Interviewer: The target is an NADPH-dependent F420 reductase from Gammaproteobacteria: MGRDVVKAFNMLLAHSLANLGKPDKKDRLAMWVAGNDERAKGQVMTLVEQCGFEPLDGGDLAGSWRQQPNSAGYCYDYTADELCQSRAKSAQTPTSVRQNRAYAIAELPKMTGGDFSHENVIRANRILNV

The starting design is a 91-residue minibinder: MRIESPEDAKRVHKEVFGKENTRVYPVDPKTLPPPNPPLEKVAQLLMRKGHKVNIYIVIDDDDGNMYIDLEIDKEPIAIVIDDGDFSYLLQ

Backbone model:
């Protein structure tokens, strides 16, 4: 029996997933959840909430490039309102996000000075993922 | 789209993301290397909630990107986690 595909959990760094989940909704970190089947997407959104994060409906898989590495909001440790604002302000395209990933891979070590602490990586991401 | 096998994971990455040249590696979640990364954490959270987790690491030979698929046995759902923060986890 086949399984429906949902894209999720990629919006947060390992530290955030491990340590920053909250049992209540106030100021939860958020993530986009994308999928073509609404029932499957809803089930994954429930799992995201059970992990202590706020799920946002990210639309279908074809549009899920908006949550891939180095897209706007990617690994920012943002709440739902902040994440929505980041997407609304973004002028990225599928091509520009792909190009930005190559740029960010080269720049992240320079910006952090090789110190990949959670806070340094968050700060760098907020600058690089535009 | 649905995943039943590593070949299905390959097909999804081609059809959804346009990745023509990928390699797929099934991974036992119990043997994931530590130092800990989002993949391990997601797998642990899902297993703690009673799901059986199947992990496929999908490597895009053209771009050098890494994509990680998770399948959940209790729910007929596969979760795709893009590899932005995962590449160092396999070192």
């Amino acid at each position: 029996m086949g399984r429906d595909v949902v894209k999720a959990f990629n919006m947060l760094l390992a530290h955030s997933l491990a340590n920053l989940g909250k049992p209540d909704k106030k100021d939860r970190l958020a993530m986009w959840v994308a999928g073509n089947d609404e029932r499957a997407k809803g089930q994954v959104m429930t799992l995201v909430e059970q992990c202590g994060f706020e799920p946002l409906d990210g639309g279908d898989l074809a549009g899920s490039w908006r949550q891939q590495p180095n897209s706007a909001g990617y690994c920012y440790d943002y709440t739902a309102d902040e994440l929505c604002q980041s997407r609304a302000k973004s002028a990225q395209t599928p091509t520009s996000v792909r190009q930005n990933r190559a740029y960010a891979i080269a720049e992240l070590p320079k910006m952090t000075g090789g110190d990949f602490s959670h806070e340094n990586v968050i700060r760098a991401n907020r600058i690089l993922n535009v | 789209m649905r995943i039943e096998s590593p070949e299905d994971a390959k097909r999804v990455h081609k059809e959804v993301f346009g990745k023509e040249n990928t390699r797929v590696y099934p991974v036992d979640p119990k043997t994931l290397p530590p130092p800990n990364p989002p993949l391990e954490k997601v797998a642990q959270l899902l297993m703690r909630k009673g799901h059986k987790v199947n992990i496929y690491i999908v490597i895009d030979d053209d771009d050098g990107n890494m994509y990680i698929d998770l399948e959940i046995d209790k729910e007929p759902i596969a979760i795709v986690i893009d590899d932005g923060d995962f590449s160092y986890l396999l070192q």

How does it sit?

Designer: Its fourth strand pairs, backbone to backbone, with target Asp4, Val6 and Ala8, while its second helix rests against target Phe9, Ala14, Leu17 and Leu47. All structures and binding outcomes here are computed, not measured.

Interviewer: Take the binder swaps Glu4Val + Val80Ala. Glu4 has no steady contact, while Val80 pairs with target Val6 and Ala8.

Designer: This variant is expected to hurt, and it finds no reliable pose. Alanine favors strands less than valine, which may weaken the pairing.

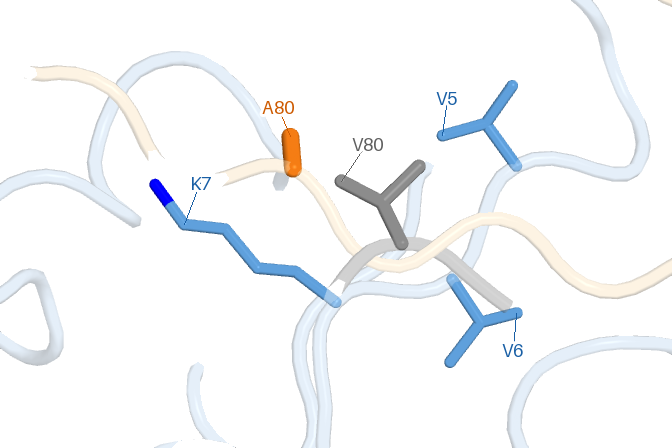
Val80Ala beside target Val5, Val6 and Lys7, with the old side chain gray, the new one orange and target residues blue. Throughout, dashed lines are the polar contacts of just the one model drawn; the discussion ignores those that don't recur across predictions.

Interviewer: What about Arg2Tyr + Pro37Met? Arg2 touches target Gly2, and Pro37 grazes target Ala14.

Designer: Little change is expected, so the start remains the running best. Tyr2 has no steady partner and Met37 still only grazes. Binder Val16 and Pro38 lose contact with target Leu61 and Leu17, respectively.

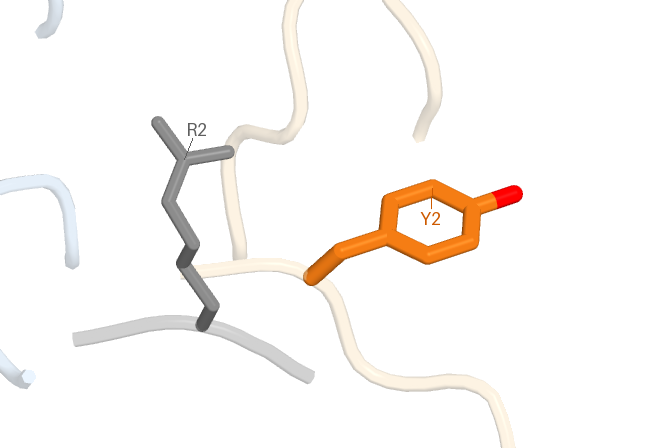
Arg2Tyr, with the old binder laid onto the new pose and no target residue near enough to draw.

Interviewer: And Glu71Tyr + Ala78Val + Asp85Glu? Glu71 touches target Arg3, Ala78 pairs with target Asp4 and Val6, and Asp85 is free.

Designer: The prediction is about level. Tyr71 leaves Arg3, Glu85 only brushes the target, and Val78 keeps just the Val6 backbone bond, perhaps enough to hold the strand.

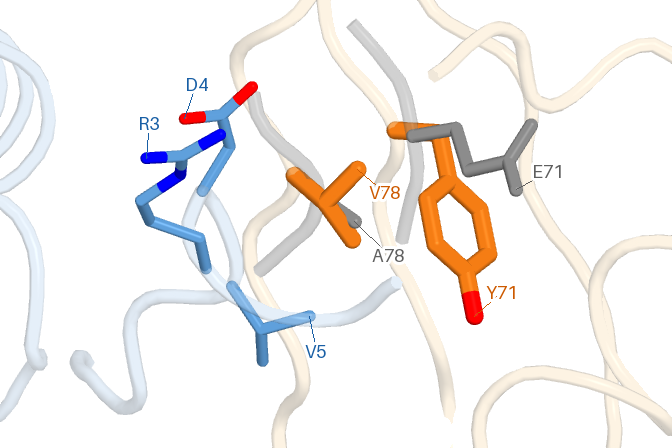
Ala78Val and Glu71Tyr near target Arg3, Asp4 and Val5.

Interviewer: Leu46Val + Ile79Glu changes the residues lying against target Leu47 and Val44, respectively.

Designer: That is expected to hurt badly, with no dependable pose. Shortening one hydrophobic side chain and charging another probably spoils the fit to this greasy patch.

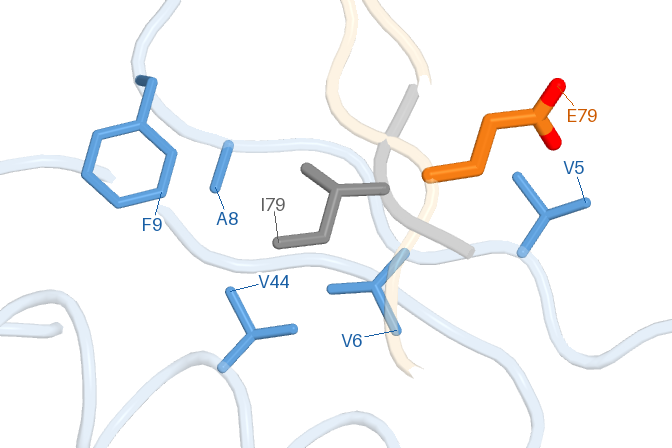
Ile79Glu near target Val6, Phe9 and Val44.

Interviewer: In Pro37Val + Leu45Ile, the old residues skim target Ala14 and Cys51.

Designer: Predicted binding hardly moves. Val37 still skims, and Ile45 settles against Cys51, apparently too small a gain to matter.

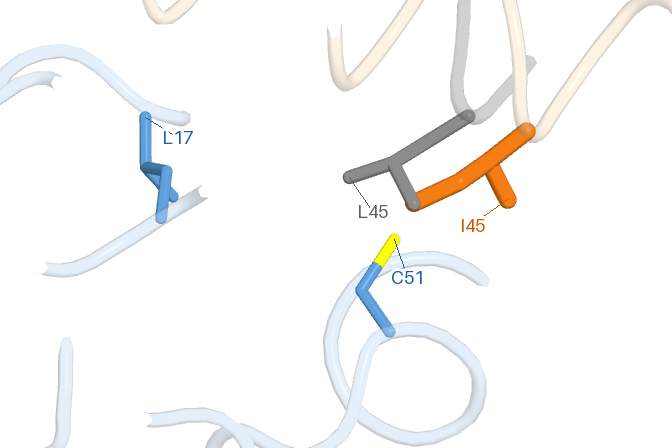
Leu45Ile beside target Leu17 and Cys51.

Interviewer: How about Ile3Leu + Asp85Trp? Ile3 brushes target Arg3, and Asp85 has no steady partner.

Designer: It is expected neither to help nor to hurt. Trp85 reaches target Leu108 and binder Tyr88 meets target Ile105, so added contact need not bring a benefit.

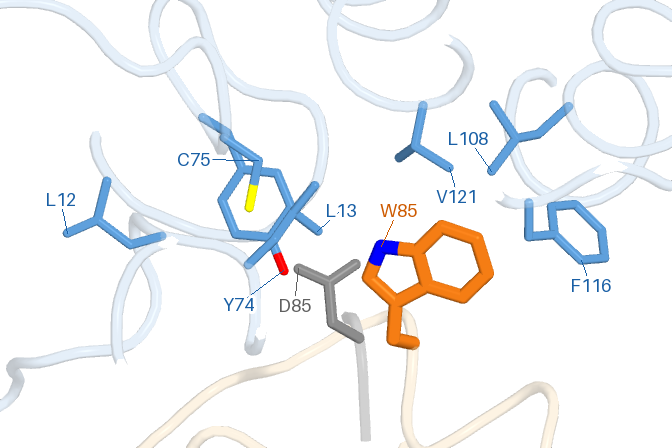
Asp85Trp near target Leu13, Tyr74 and Leu108.

Interviewer: Consider Met1Arg + Ile77His + Gly84Val. Ile77 nestles among target Val6, Ala40 and Gln43, while the other two make glancing contacts.

Designer: These are expected to hurt, leaving the pose uncertain. A polar ring may suit that largely nonpolar niche poorly, though the other swaps could contribute.

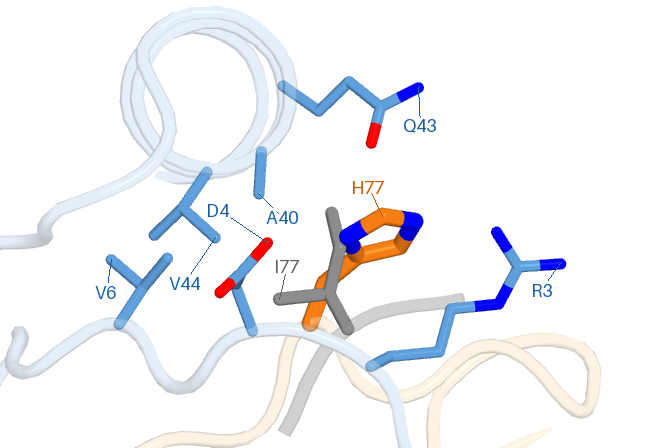
Ile77His among target Val6, Ala40 and Gln43.

Interviewer: What of Asn65Glu + Ala78Gln + Asp82Ile? Asn65 hydrogen-bonds to target Arg101, Ala78 pairs with the target strand, and Asp82 forms a salt bridge with target Lys7.

Designer: The expected result is a draw, although the pose shifts. Gln78 meets target Val44, Ile82 meets target Phe9 and Asn10, and Glu65 merely grazes Arg101. Binder Val80 loses its backbone bonds while binder Ile79 gains one to target Asp4, suggesting the strand has slid.

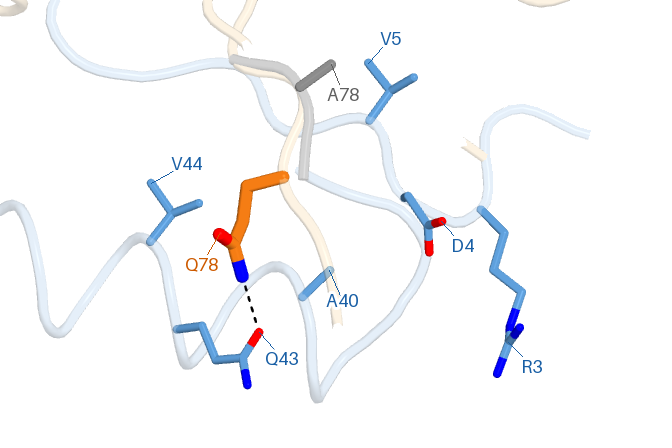
Ala78Gln near target Asp4, Val5 and Val44.

Interviewer: Then Val16Ile + Ile81Phe + Gly84Leu. Val16 touches target Leu61, Ile81 covers target Phe9 and Asn10, and Gly84 skims target Tyr74 and Arg101.

Designer: No real difference is predicted. On the target, Ile16 now meets Val5, Phe81 keeps Phe9, and Leu84 reaches Asn10 and Pro69. This looks like an even trade of contacts.

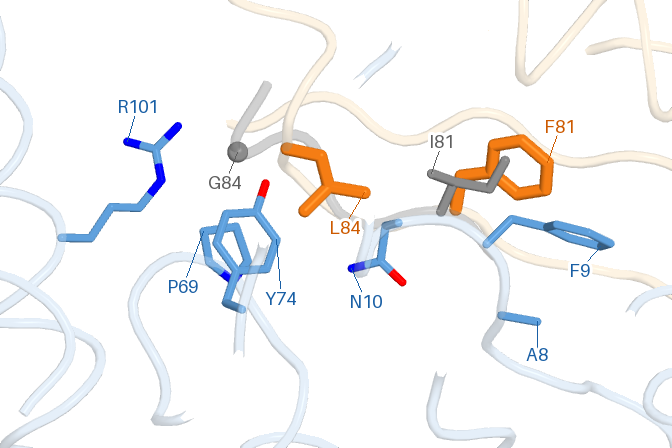
Ile81Phe and Gly84Leu around target Phe9, Asn10 and Pro69.

Interviewer: And Lys49Ala + Asn65Asp + Ile77Val? Lys49 brushes target Gln50, Asn65 bonds to target Arg101, and Ile77 fills its niche.

Designer: Binding is expected to stay similar. Ala49 loses touch and Val77 keeps only target Ala40, while Asp65 forms a salt bridge with Arg101, which may compensate.

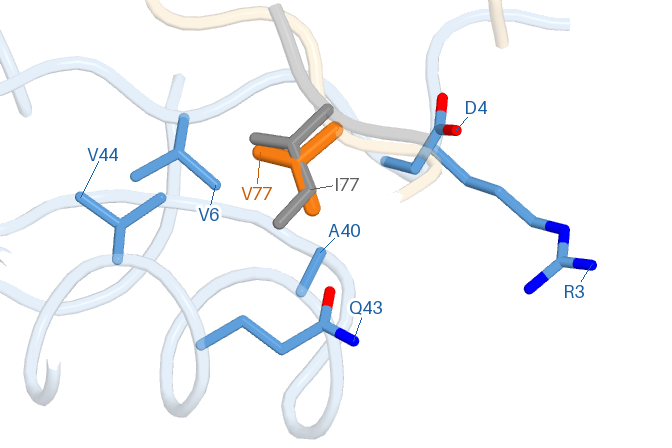
Ile77Val near target Val6, Ala40 and Gln43.

Interviewer: Arg2Lys + Ile77Lys + Asp85Glu alters that niche, the contact with target Gly2 and a free loop residue.

Designer: It is expected to hurt, and no convincing pose emerges. Glu85 was tolerated earlier and Lys2 is conservative, so the charge at 77 is the likeliest cause.

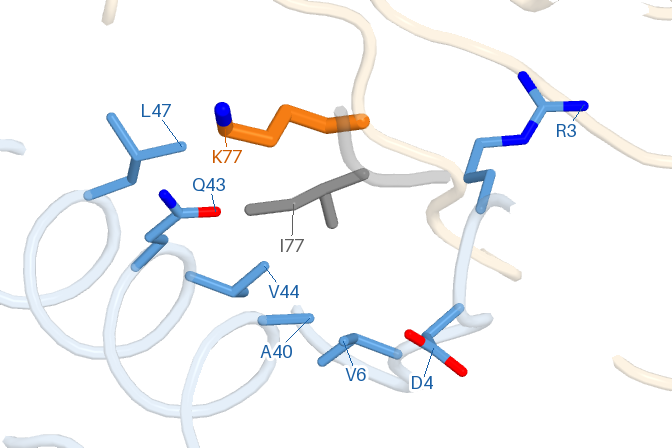
Ile77Lys among target Val6, Ala40 and Val44.

Interviewer: What about Leu46Glu + Asp85Val, with Leu46 resting on target Leu47 and Asp85 unengaged?

Designer: The pair is expected to hurt, with no trustworthy placement. Position 85 has accepted quite different residues, so I suspect the carboxylate facing a leucine.

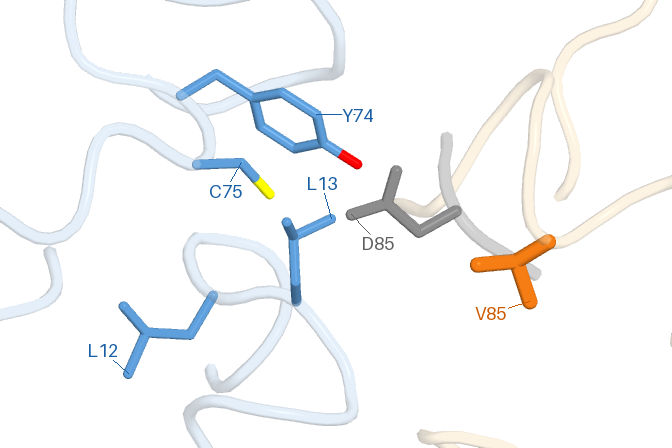
Asp85Val, laid onto the earlier design's pose, near target Leu12, Leu13 and Tyr74.

Interviewer: Take Ile72Trp + Ile77Glu + Val80Trp. Ile72 grazes target Arg3, Ile77 sits by target Ala40, and Val80 pairs with the target strand.

Designer: The pose becomes uncertain, and the swaps are expected to hurt. Glutamate would fit a pattern of polar residues faring poorly at 77, but either bulky tryptophan could also interfere.

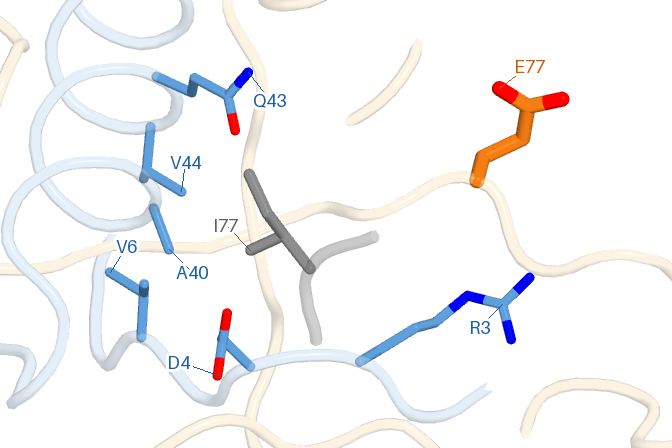
Ile77Glu, laid onto the earlier design's pose, near target Val6, Ala40 and Gln43.

Interviewer: And Met1Phe + Pro37Thr + Ile79Ala? The first two only brush the target, while Ile79 presses on target Val44.

Designer: This variant lacks a credible pose and is expected to hurt. Alanine, like glutamate before it, probably cannot replace isoleucine's hydrophobic bulk.

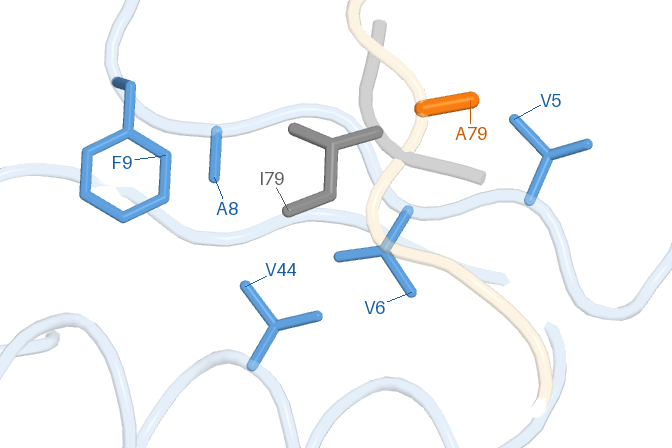
Ile79Ala near target Val6, Phe9 and Val44.

Interviewer: In Glu4Ile + Val42Phe, Glu4 is free and Val42 lies against target Phe9.

Designer: They are expected to hurt, with no settled pose. The new ring may crowd Phe9. However, both variants that replace binder Glu4 fare poorly, so that swap could matter too.

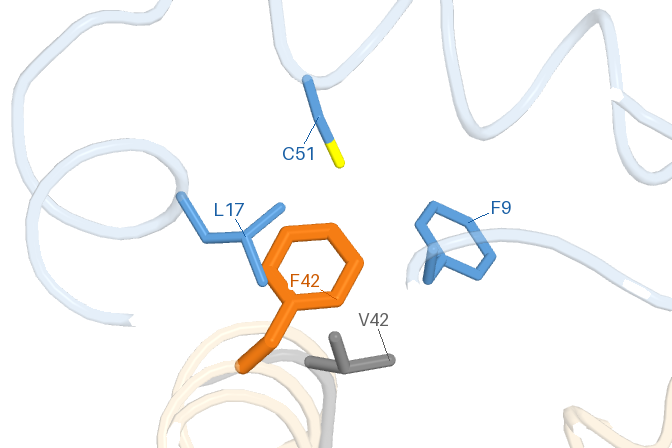
Val42Phe beside target Phe9, Leu17 and Cys51.

Interviewer: How does His51Arg + Val80Glu fare? His51 has no steady partner, and Val80 bonds to target Val6 and Ala8.

Designer: It is expected to hurt, again without a reliable pose. Alanine, tryptophan and glutamate at 80 all accompany losses, hinting that strand-favoring valine matters, though none is tested alone.

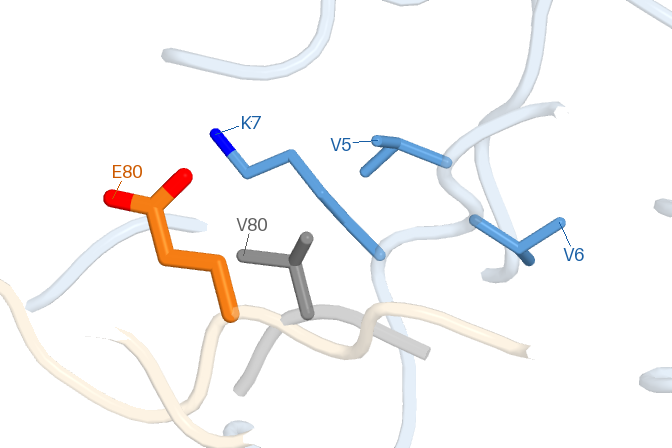
Val80Glu beside target Val5, Val6 and Lys7.

Interviewer: What about Pro37Phe + Lys41Val? Pro37 skims target Ala14, and Lys41 skims target Leu17.

Designer: This is expected to help, and it becomes the running best. Phe37 still only skims, but Val41 sits against target Ala14, Leu17 and Ala18. A compact nonpolar side chain plausibly suits that helix better than lysine, though the swaps aren't separated. Binder Lys49 also gains a hydrogen bond to target Gln50's backbone, while binder Asn65 loses its bond to target Arg101.

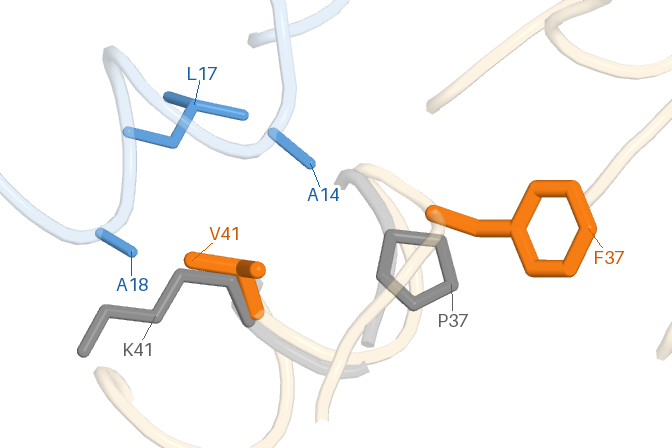
Lys41Val and Pro37Phe by target Ala14, Leu17 and Ala18.

Interviewer: On that design, take Pro38Lys + Glu75Arg + Leu89Phe. Pro38 now brushes target Leu12, Ala14 and Leu17, Glu75 brushes target Gln43, and Leu89 is free.

Designer: Together they are expected to help greatly, giving a new running best. Lys38 lies along target Leu17 and hydrogen-bonds to target Tyr74 and the backbone of target Asn10 and Leu12. Arg75 forms salt bridges with target Asp4 and Asp37, despite the like charge of target Arg39 nearby. Phe89 stays free, while binder Asp63 gains a salt bridge to target Arg98. The two new positive side chains probably anchor separate parts of the interface, but neither can claim the credit alone.

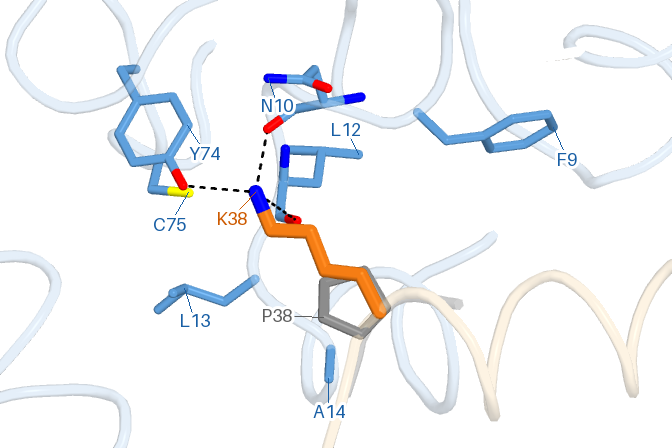
Pro38Lys among target Asn10, Leu12 and Tyr74.

Interviewer: And Asp82Leu + Leu90Asp on top? Asp82 bridges to target Lys7 and hydrogen-bonds to target Asn10, while Leu90 has no steady contact.

Designer: No appreciable change is expected, so these aren't kept. Asp90 stays free, and Leu82 rests on target Gln68 and Pro69, perhaps offsetting the lost polar bonds.

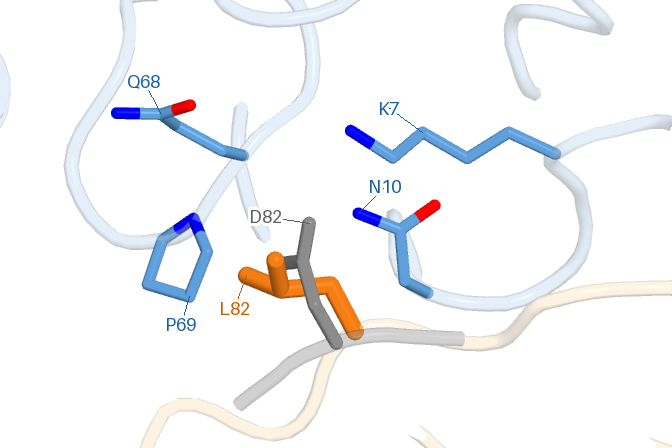
Asp82Leu near target Lys7, Asn10, Gln68 and Pro69.

Interviewer: Which design comes out best overall?

Designer: The one carrying Pro37Phe + Pro38Lys + Lys41Val + Glu75Arg + Leu89Phe, with a confidently modelled interface and far better predicted binding than the start: MRIESPEDAKRVHKEVFGKENTRVYPVDPKTLPPPNFKLEVVAQLLMRKGHKVNIYIVIDDDDGNMYIDLEIDKRPIAIVIDDGDFSYFLQ

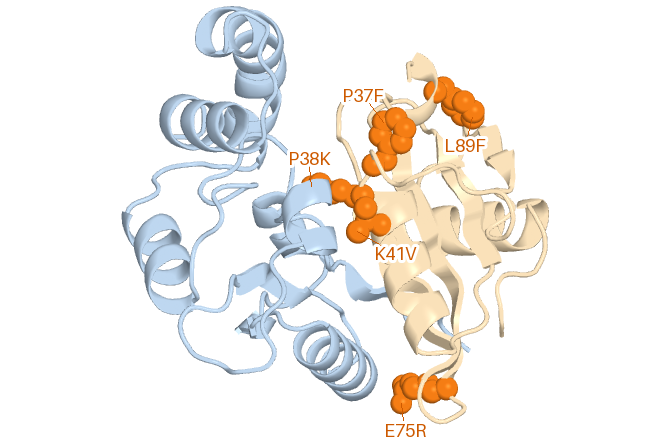
The final complex, target pale blue and binder pale orange, with changed side chains as orange spheres.

Interviewer: So what does this target want from a binder?

Designer: The predictions favor a strand paired with target Asp4 and Val6 through binder Ala78 and Val80, supported by hydrophobic side chains at binder 77, 79 and 81. On the second helix, they favor valine at 41 against target Ala14, Leu17 and Ala18, valine at 42 against target Phe9, and leucine at 46 against target Leu47. Around that core, they favor lysine at 38 reaching the target loop's backbone and arginine at 75 facing target Asp4 and Asp37. Binder position 82 seems to accept either polar or nonpolar residues.

They disfavor charge at binder 46, 77 and 79, shrinking 79, enlarging 42 and replacing Val80, although each warning comes from combined swaps.